User: The target is a helix-turn-helix transcriptional regulator from Lactobacillaceae.

Target sequence: MKIDDFIKEECQNSDFKKSFDIERGKLKVAVAVYNARTDAGLTQAALSQLAGLSPKTIAAIEQGDNVSFDDFFAIMSVLGKEVEIKVL

Starting minibinder: MRERFREVVRENLPRIVEFLADAPEIARRFAERAVRIVEEARSPAEFVRRYILAALRALDEAARSFPEAVPRGEEGRRELLSLL

This is the structural model for those sequences.
């Protein structure tokens, strides 16, 4: 079974749609941070030092775990990224 | 729930590993992570997030290590996502 088919079957449950929207947002944030960090040529440890955050915080956001808005924007600021939010 | 995760991974994992064949160590680490995700995810939505993220990370690592053999950027991401 392809993942798209799995998602379609689960989307017939309304509770899944809310959960999927949450997890999709976490995925997008994780990917954005990972790409920005690796494009800058930084390790997680180096980014941790520059942002003044623990290495565990860097690892957590890149795995899609919950982190604060403050931590996310601090990370993106250190990486020289301006975040634009589009709500569709 | 966990049996459905195993079914998805059982069918999908070989496709991703074959796609990453030029980066066998990266493919091996992805496969190990996929097994852990099946066991650890607490919801179908979390499973999908973690599995897709792990696959995209493996692609990025492979593309950075083997740029001649693994497509980079948006092309690589689209091709990987088509296999999921």

Reply: The structures and binding effects discussed here all come from computation rather than measurement.

User: Is the design with binder arginine 49 to tyrosine and aspartate 60 to leucine a poorer binder than the start?

Reply: Yes, it is predicted to be poorer. Originally, Arg49 forms a salt bridge with target Glu23 and hydrogen-bonds to the target backbone at Gln63 and Gly64, while Asp60 hydrogen-bonds to target Tyr34. The variant has no reliable placement. Losing these polar links may be responsible, but the substitutions cannot be judged separately here.

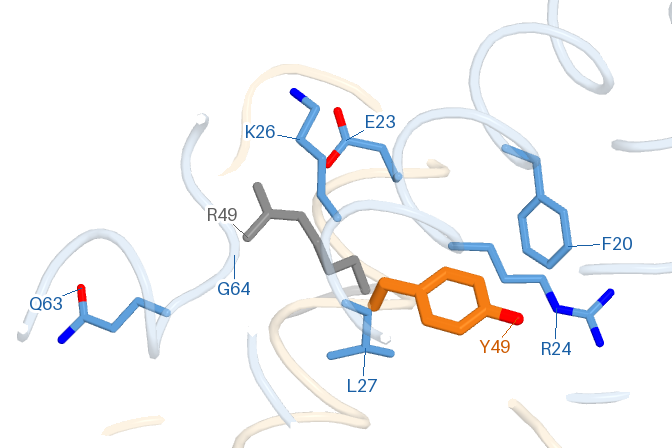
Arginine 49 to tyrosine, old side chain gray and new orange, with target residues including Glu23, Gln63 and Gly64 in blue. Dashes in these pictures mark polar contacts in a single prediction; the text follows the consensus of the predictions, so the two can differ.

User: Do binder valine 8 to leucine and leucine 53 to tyrosine reduce binding?

Reply: Yes, they reduce predicted binding. Val8 originally rests on target Phe6, and Leu53 on target Leu27, Ala30 and Gln63. Both replacements are larger and could crowd those surfaces, though the variant's position is too uncertain to show this.

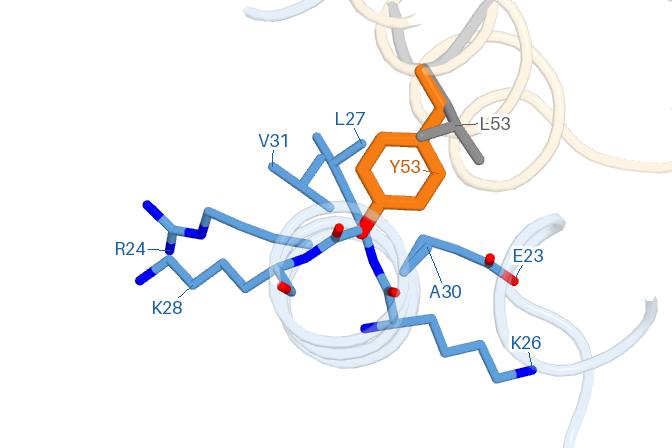
Leucine 53 to tyrosine, overlaid on the earlier pose near target Leu27, Ala30 and Val31.

User: Is binder alanine 45 to aspartate deleterious to binding?

Reply: Yes, it is modelled as deleterious. Ala45 fits among target Phe16, Ser19, Phe20 and Glu23. No dependable arrangement emerges with aspartate, plausibly because it puts a negative charge beside aromatic rings and an acidic side chain.

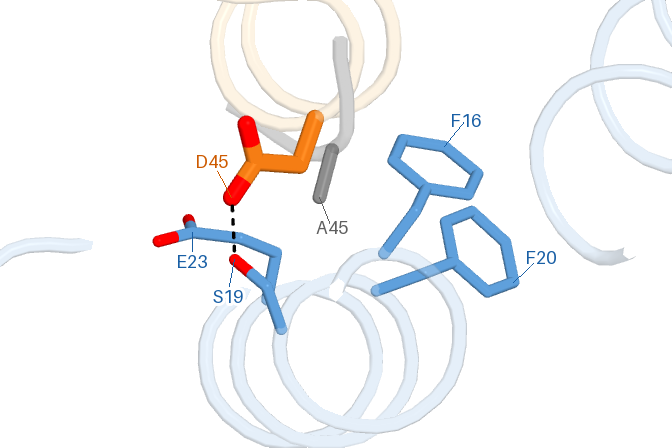
Alanine 45 to aspartate, with target Phe16, Ser19, Phe20 and Glu23.

User: Claim: binder serine 82 to tyrosine binds better than the working design. Agree or disagree?

Reply: Disagree; predicted binding is about equal. In helix 4, Ser82's backbone hydrogen-bonds to target Lys2, whereas tyrosine finds no lasting partner. Binder Leu84 trades target Ile3 for Arg24, and binder Leu83 meets target Ile3 and Asp4, which may compensate.

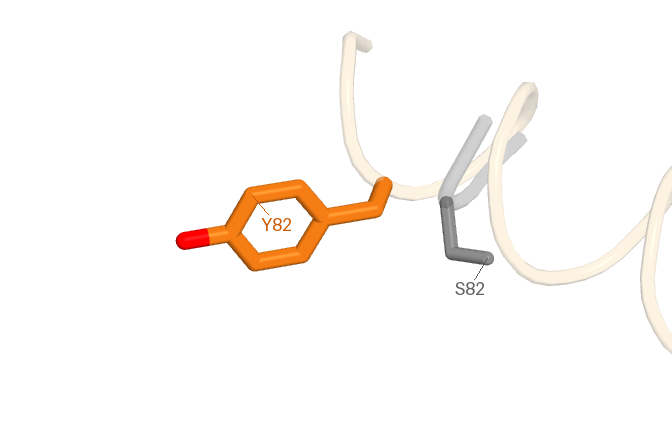
Serine 82 to tyrosine, with the old binder overlaid on the new pose and no target residue near enough to draw.

User: Does binder leucine 53 to tyrosine alone make a poorer binder than the working design?

Reply: Yes, a poorer one by prediction. This helix 3 substitution is therefore harmful even without the change at binder position 8. Its new contacts are unresolved, but the surface around target Leu27 and Ala30 may accommodate leucine more easily than a rigid ring.

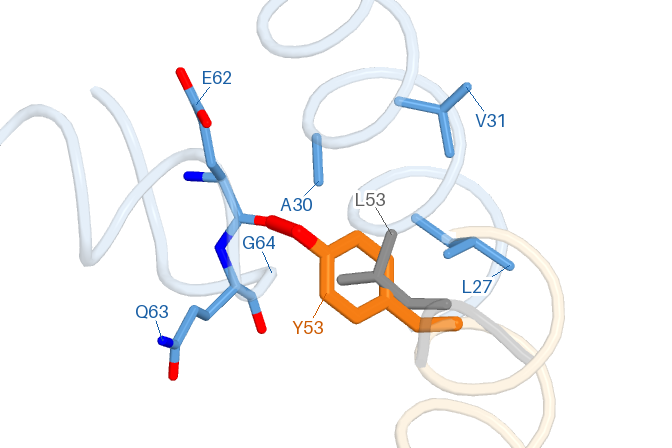
Leucine 53 to tyrosine, with target residues including Leu27, Ala30 and Gln63.

User: Does binder arginine 64 to lysine reduce binding?

Reply: No, computed binding holds. Arg64, in helix 3, touches and hydrogen-bonds to target Thr38. The shorter lysine keeps the charge but makes no consistent contact, suggesting that this link contributes little.

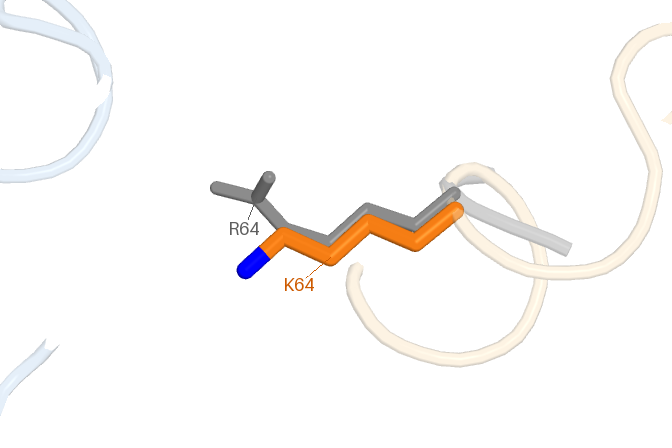
Arginine 64 to lysine, with the old binder overlaid on the new pose and no target residue near enough to draw.

User: Is binder glutamate 61 to tryptophan deleterious?

Reply: No, it is predicted to be neutral. Neither side chain steadily engages the target from this helix 3 position. Elsewhere, binder Glu11 and Asn12 gain contacts at the target's N-terminus, while binder Val48 and Arg49 lose some packing. A large ring probably offers little without a surface to cover.

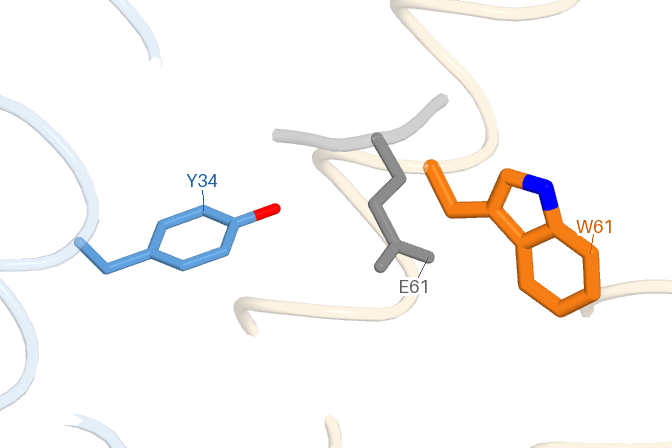
Glutamate 61 to tryptophan, with target Tyr34.

User: Claim: binder leucine 84 to phenylalanine improves on the working design. Agree or disagree?

Reply: Disagree; modelled binding is about equal. The terminal leucine lies against target Ile3 and shares a backbone hydrogen bond with it. Phenylalanine instead settles on target Phe20, Arg24 and Leu27, while binder Asn12 bonds to the backbone of target Ile3. The two arrangements seem comparably useful.

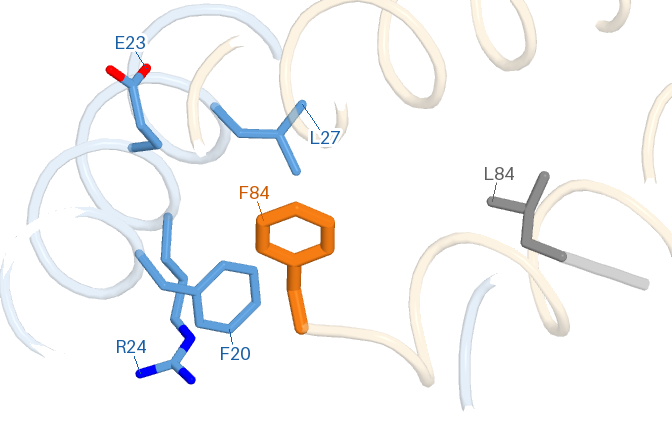
Leucine 84 to phenylalanine, with the old binder overlaid on the new pose near target Phe20, Arg24 and Leu27.

User: Is the design with binder arginine 4 to serine and glutamate 11 to phenylalanine a poorer binder?

Reply: No, it is predicted to be equivalent. In helix 1, Ser4 still touches target Phe6 but lacks arginine's salt bridges to target Glu9 and Glu10. Phe11 gives up a hydrogen bond to the backbone of target Met1 and lies against that residue and target Lys2. Added packing may offset the losses, or those polar links may matter little.

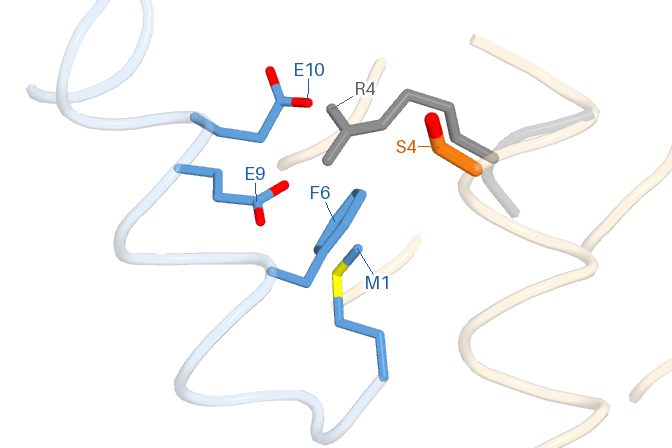
Arginine 4 to serine, with target Met1, Phe6, Glu9 and Glu10.

User: Do binder arginine 15 to alanine and arginine 57 to alanine reduce binding?

Reply: No, binding is expected to hold. Arg15 only grazes target Lys2, while Arg57 rests on target Tyr34 and hydrogen-bonds to the backbone of target Glu62. Neither alanine maintains a contact. Binder Asn12 gains hydrogen bonds to the target backbone at Met1 and Ile3, possibly making up the difference.

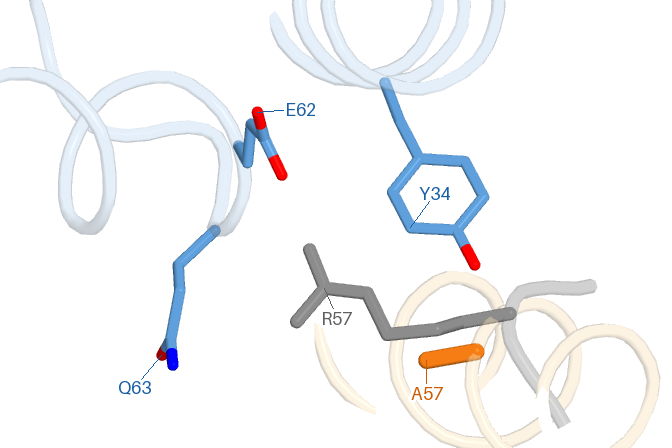
Arginine 57 to alanine, with target Tyr34, Glu62 and Gln63.

User: Is binder arginine 49 to tyrosine deleterious on its own?

Reply: Yes, it is predicted to be deleterious, so the start remains the working design. Besides its polar links, Arg49 extends from helix 3 along target Lys26 and Leu27. The variant cannot be placed reliably, but tyrosine probably lacks the charge and flexible reach to connect target Glu23 with the backbone at target Gln63 and Gly64.

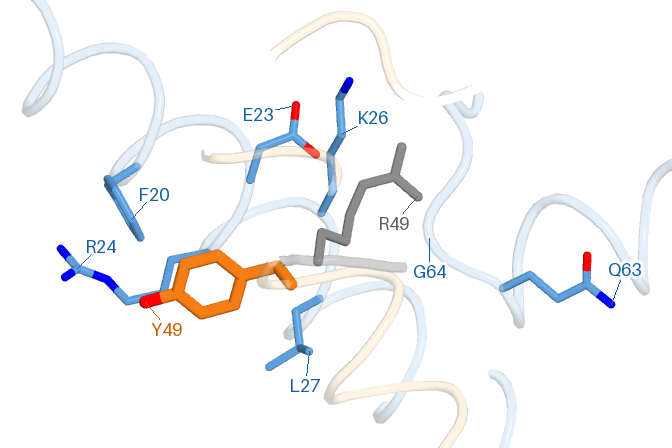
Arginine 49 to tyrosine, with target residues including Glu23, Lys26, Leu27 and Gly64.

User: Claim: binder arginine 57 to glutamine with leucine 84 to isoleucine beats the working design. Agree or disagree?

Reply: Agree, it is predicted to bind better and becomes the working design. Gln57 preserves the contacts with target Tyr34 and Glu62, and Ile84 those with target Ile3. Elsewhere, binder Arg49 gains a salt bridge to target Asp65, binder Asn12 bonds to the backbone of target Met1, and binder Ile52 reaches target Ile3. The benefit may be indirect, and neither substitution can be credited alone.

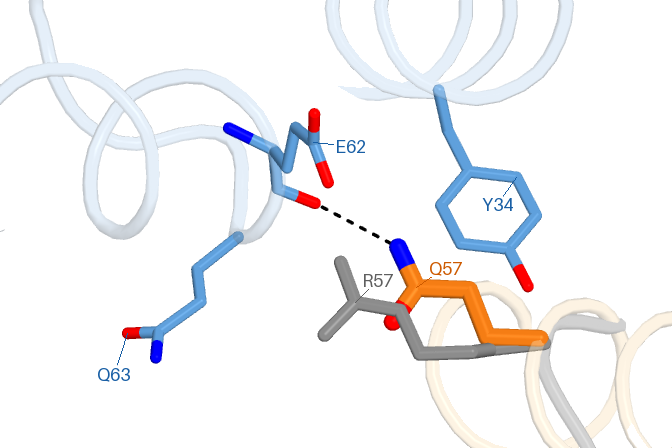
Arginine 57 to glutamine, with target Tyr34, Glu62 and Gln63.

User: Does binder leucine 53 to phenylalanine give a poorer binder than this working design?

Reply: Yes, predicted binding is poorer, so leucine stays. Phenylalanine keeps target Leu27 and Ala30, leaves Gln63, and reaches target Val31, Tyr34 and Glu62. However, binder Arg49 loses its hydrogen bond to target Gly64, and binder Val48 leaves target Ile3. Together with the tyrosine result, this suggests that a ring here disturbs the surrounding fit, even when it touches more of the target.

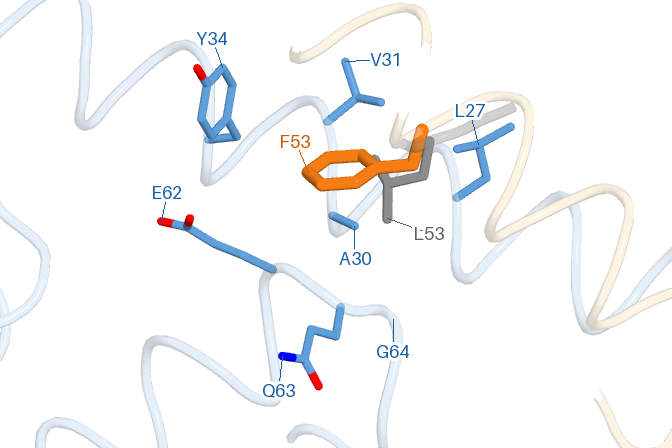
Leucine 53 to phenylalanine, with target residues including Leu27, Ala30, Val31 and Tyr34.

User: Does binder isoleucine 84 to serine reduce binding?

Reply: No, modelled binding holds, though the working design keeps isoleucine. Serine gives up the packing and backbone bond with target Ile3 and merely brushes target Arg24. Binder Val8 and Asn12 engage target Ile3 instead, so helix 1 may cover for the tail.

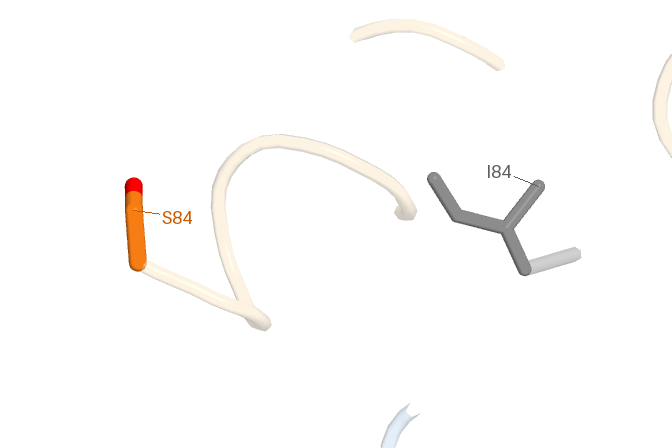
Isoleucine 84 to serine, with the old binder overlaid on the new pose and no target residue near enough to draw.

User: Is binder asparagine 12 to aspartate deleterious?

Reply: No; it is predicted to be advantageous and is carried forward. In helix 1, Asn12 hydrogen-bonds to the backbone of target Met1. Asp12 instead sits against target Lys2 and Ile3 and bonds to the latter's backbone, while binder Ile84 leaves that site. A carboxylate is a good acceptor for backbone NH groups near the start of a helix, which may explain the gain. Target Asp4 brings a like charge close, but its new salt bridge with binder Arg15 may soften the repulsion.

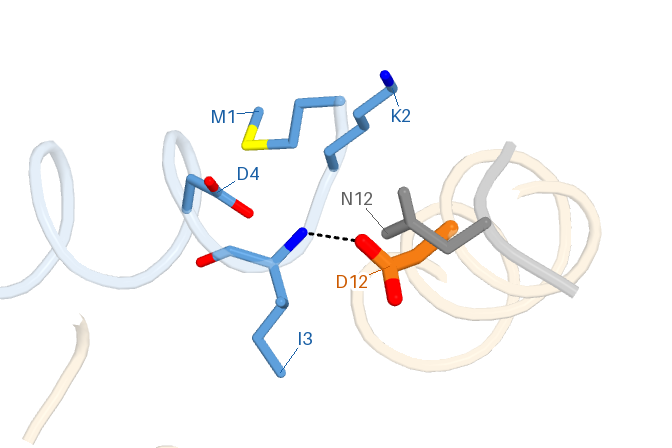
Asparagine 12 to aspartate, with target Met1, Lys2, Ile3 and Asp4.

User: Claim: binder glutamate 46 to histidine binds better than the working design. Agree or disagree?

Reply: Agree, computed binding is better, and the substitution is kept. Both side chains only skim target Glu23 from helix 3, and the backbone of binder Gln57 gains a hydrogen bond to target Tyr34. Removing a negative charge near target Glu23 could help, but the contacts do not clearly explain the result.

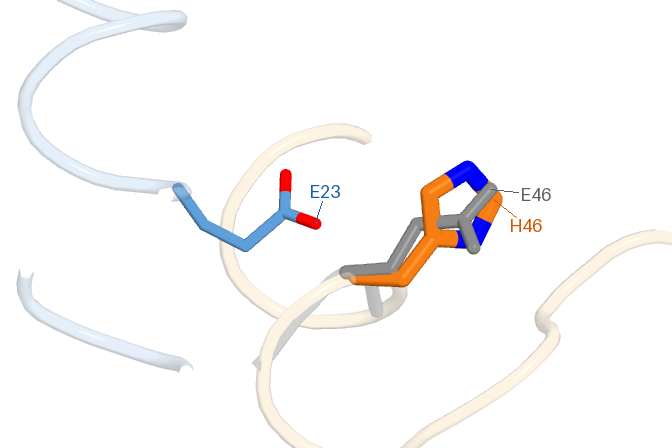
Glutamate 46 to histidine, with target Glu23.

User: Which design is best overall?

Reply: The one combining arginine 57 to glutamine, leucine 84 to isoleucine, asparagine 12 to aspartate and glutamate 46 to histidine. It is predicted to bind far better than the start, with a confidently modelled interface.

Final sequence: MRERFREVVREDLPRIVEFLADAPEIARRFAERAVRIVEEARSPAHFVRRYILAALQALDEAARSFPEAVPRGEEGRRELLSLI

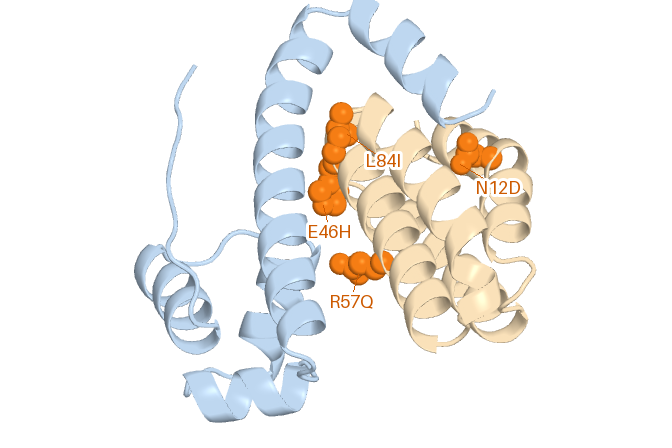
The whole final complex, target pale blue and binder pale orange, with substituted side chains as orange spheres.

User: What does this target want from a binder?

Reply: The predictions favor a largely nonpolar face over target Ile3, Phe6, Ile7, Phe16, Phe20 and Leu27. Binder Phe5, Val8, Pro44, Ala45, Phe47, Val48, Tyr51 and Ile52 supply it, though most are not varied individually. In the binder's helix 3, they favor small alanine at 45, leucine at 53, and arginine at 49 to link target Glu23, Asp65 and the nearby backbone.

At the edges, they favor binder Asp12 against the backbone of target Ile3, histidine over glutamate at binder position 46, and binder Gln57 and Ile84 as a pair. Binder positions 61, 64, 82 and 84 tolerate the substitutions tried. The changes to avoid in the binder are aspartate at 45, tyrosine at 49 and an aromatic ring at 53.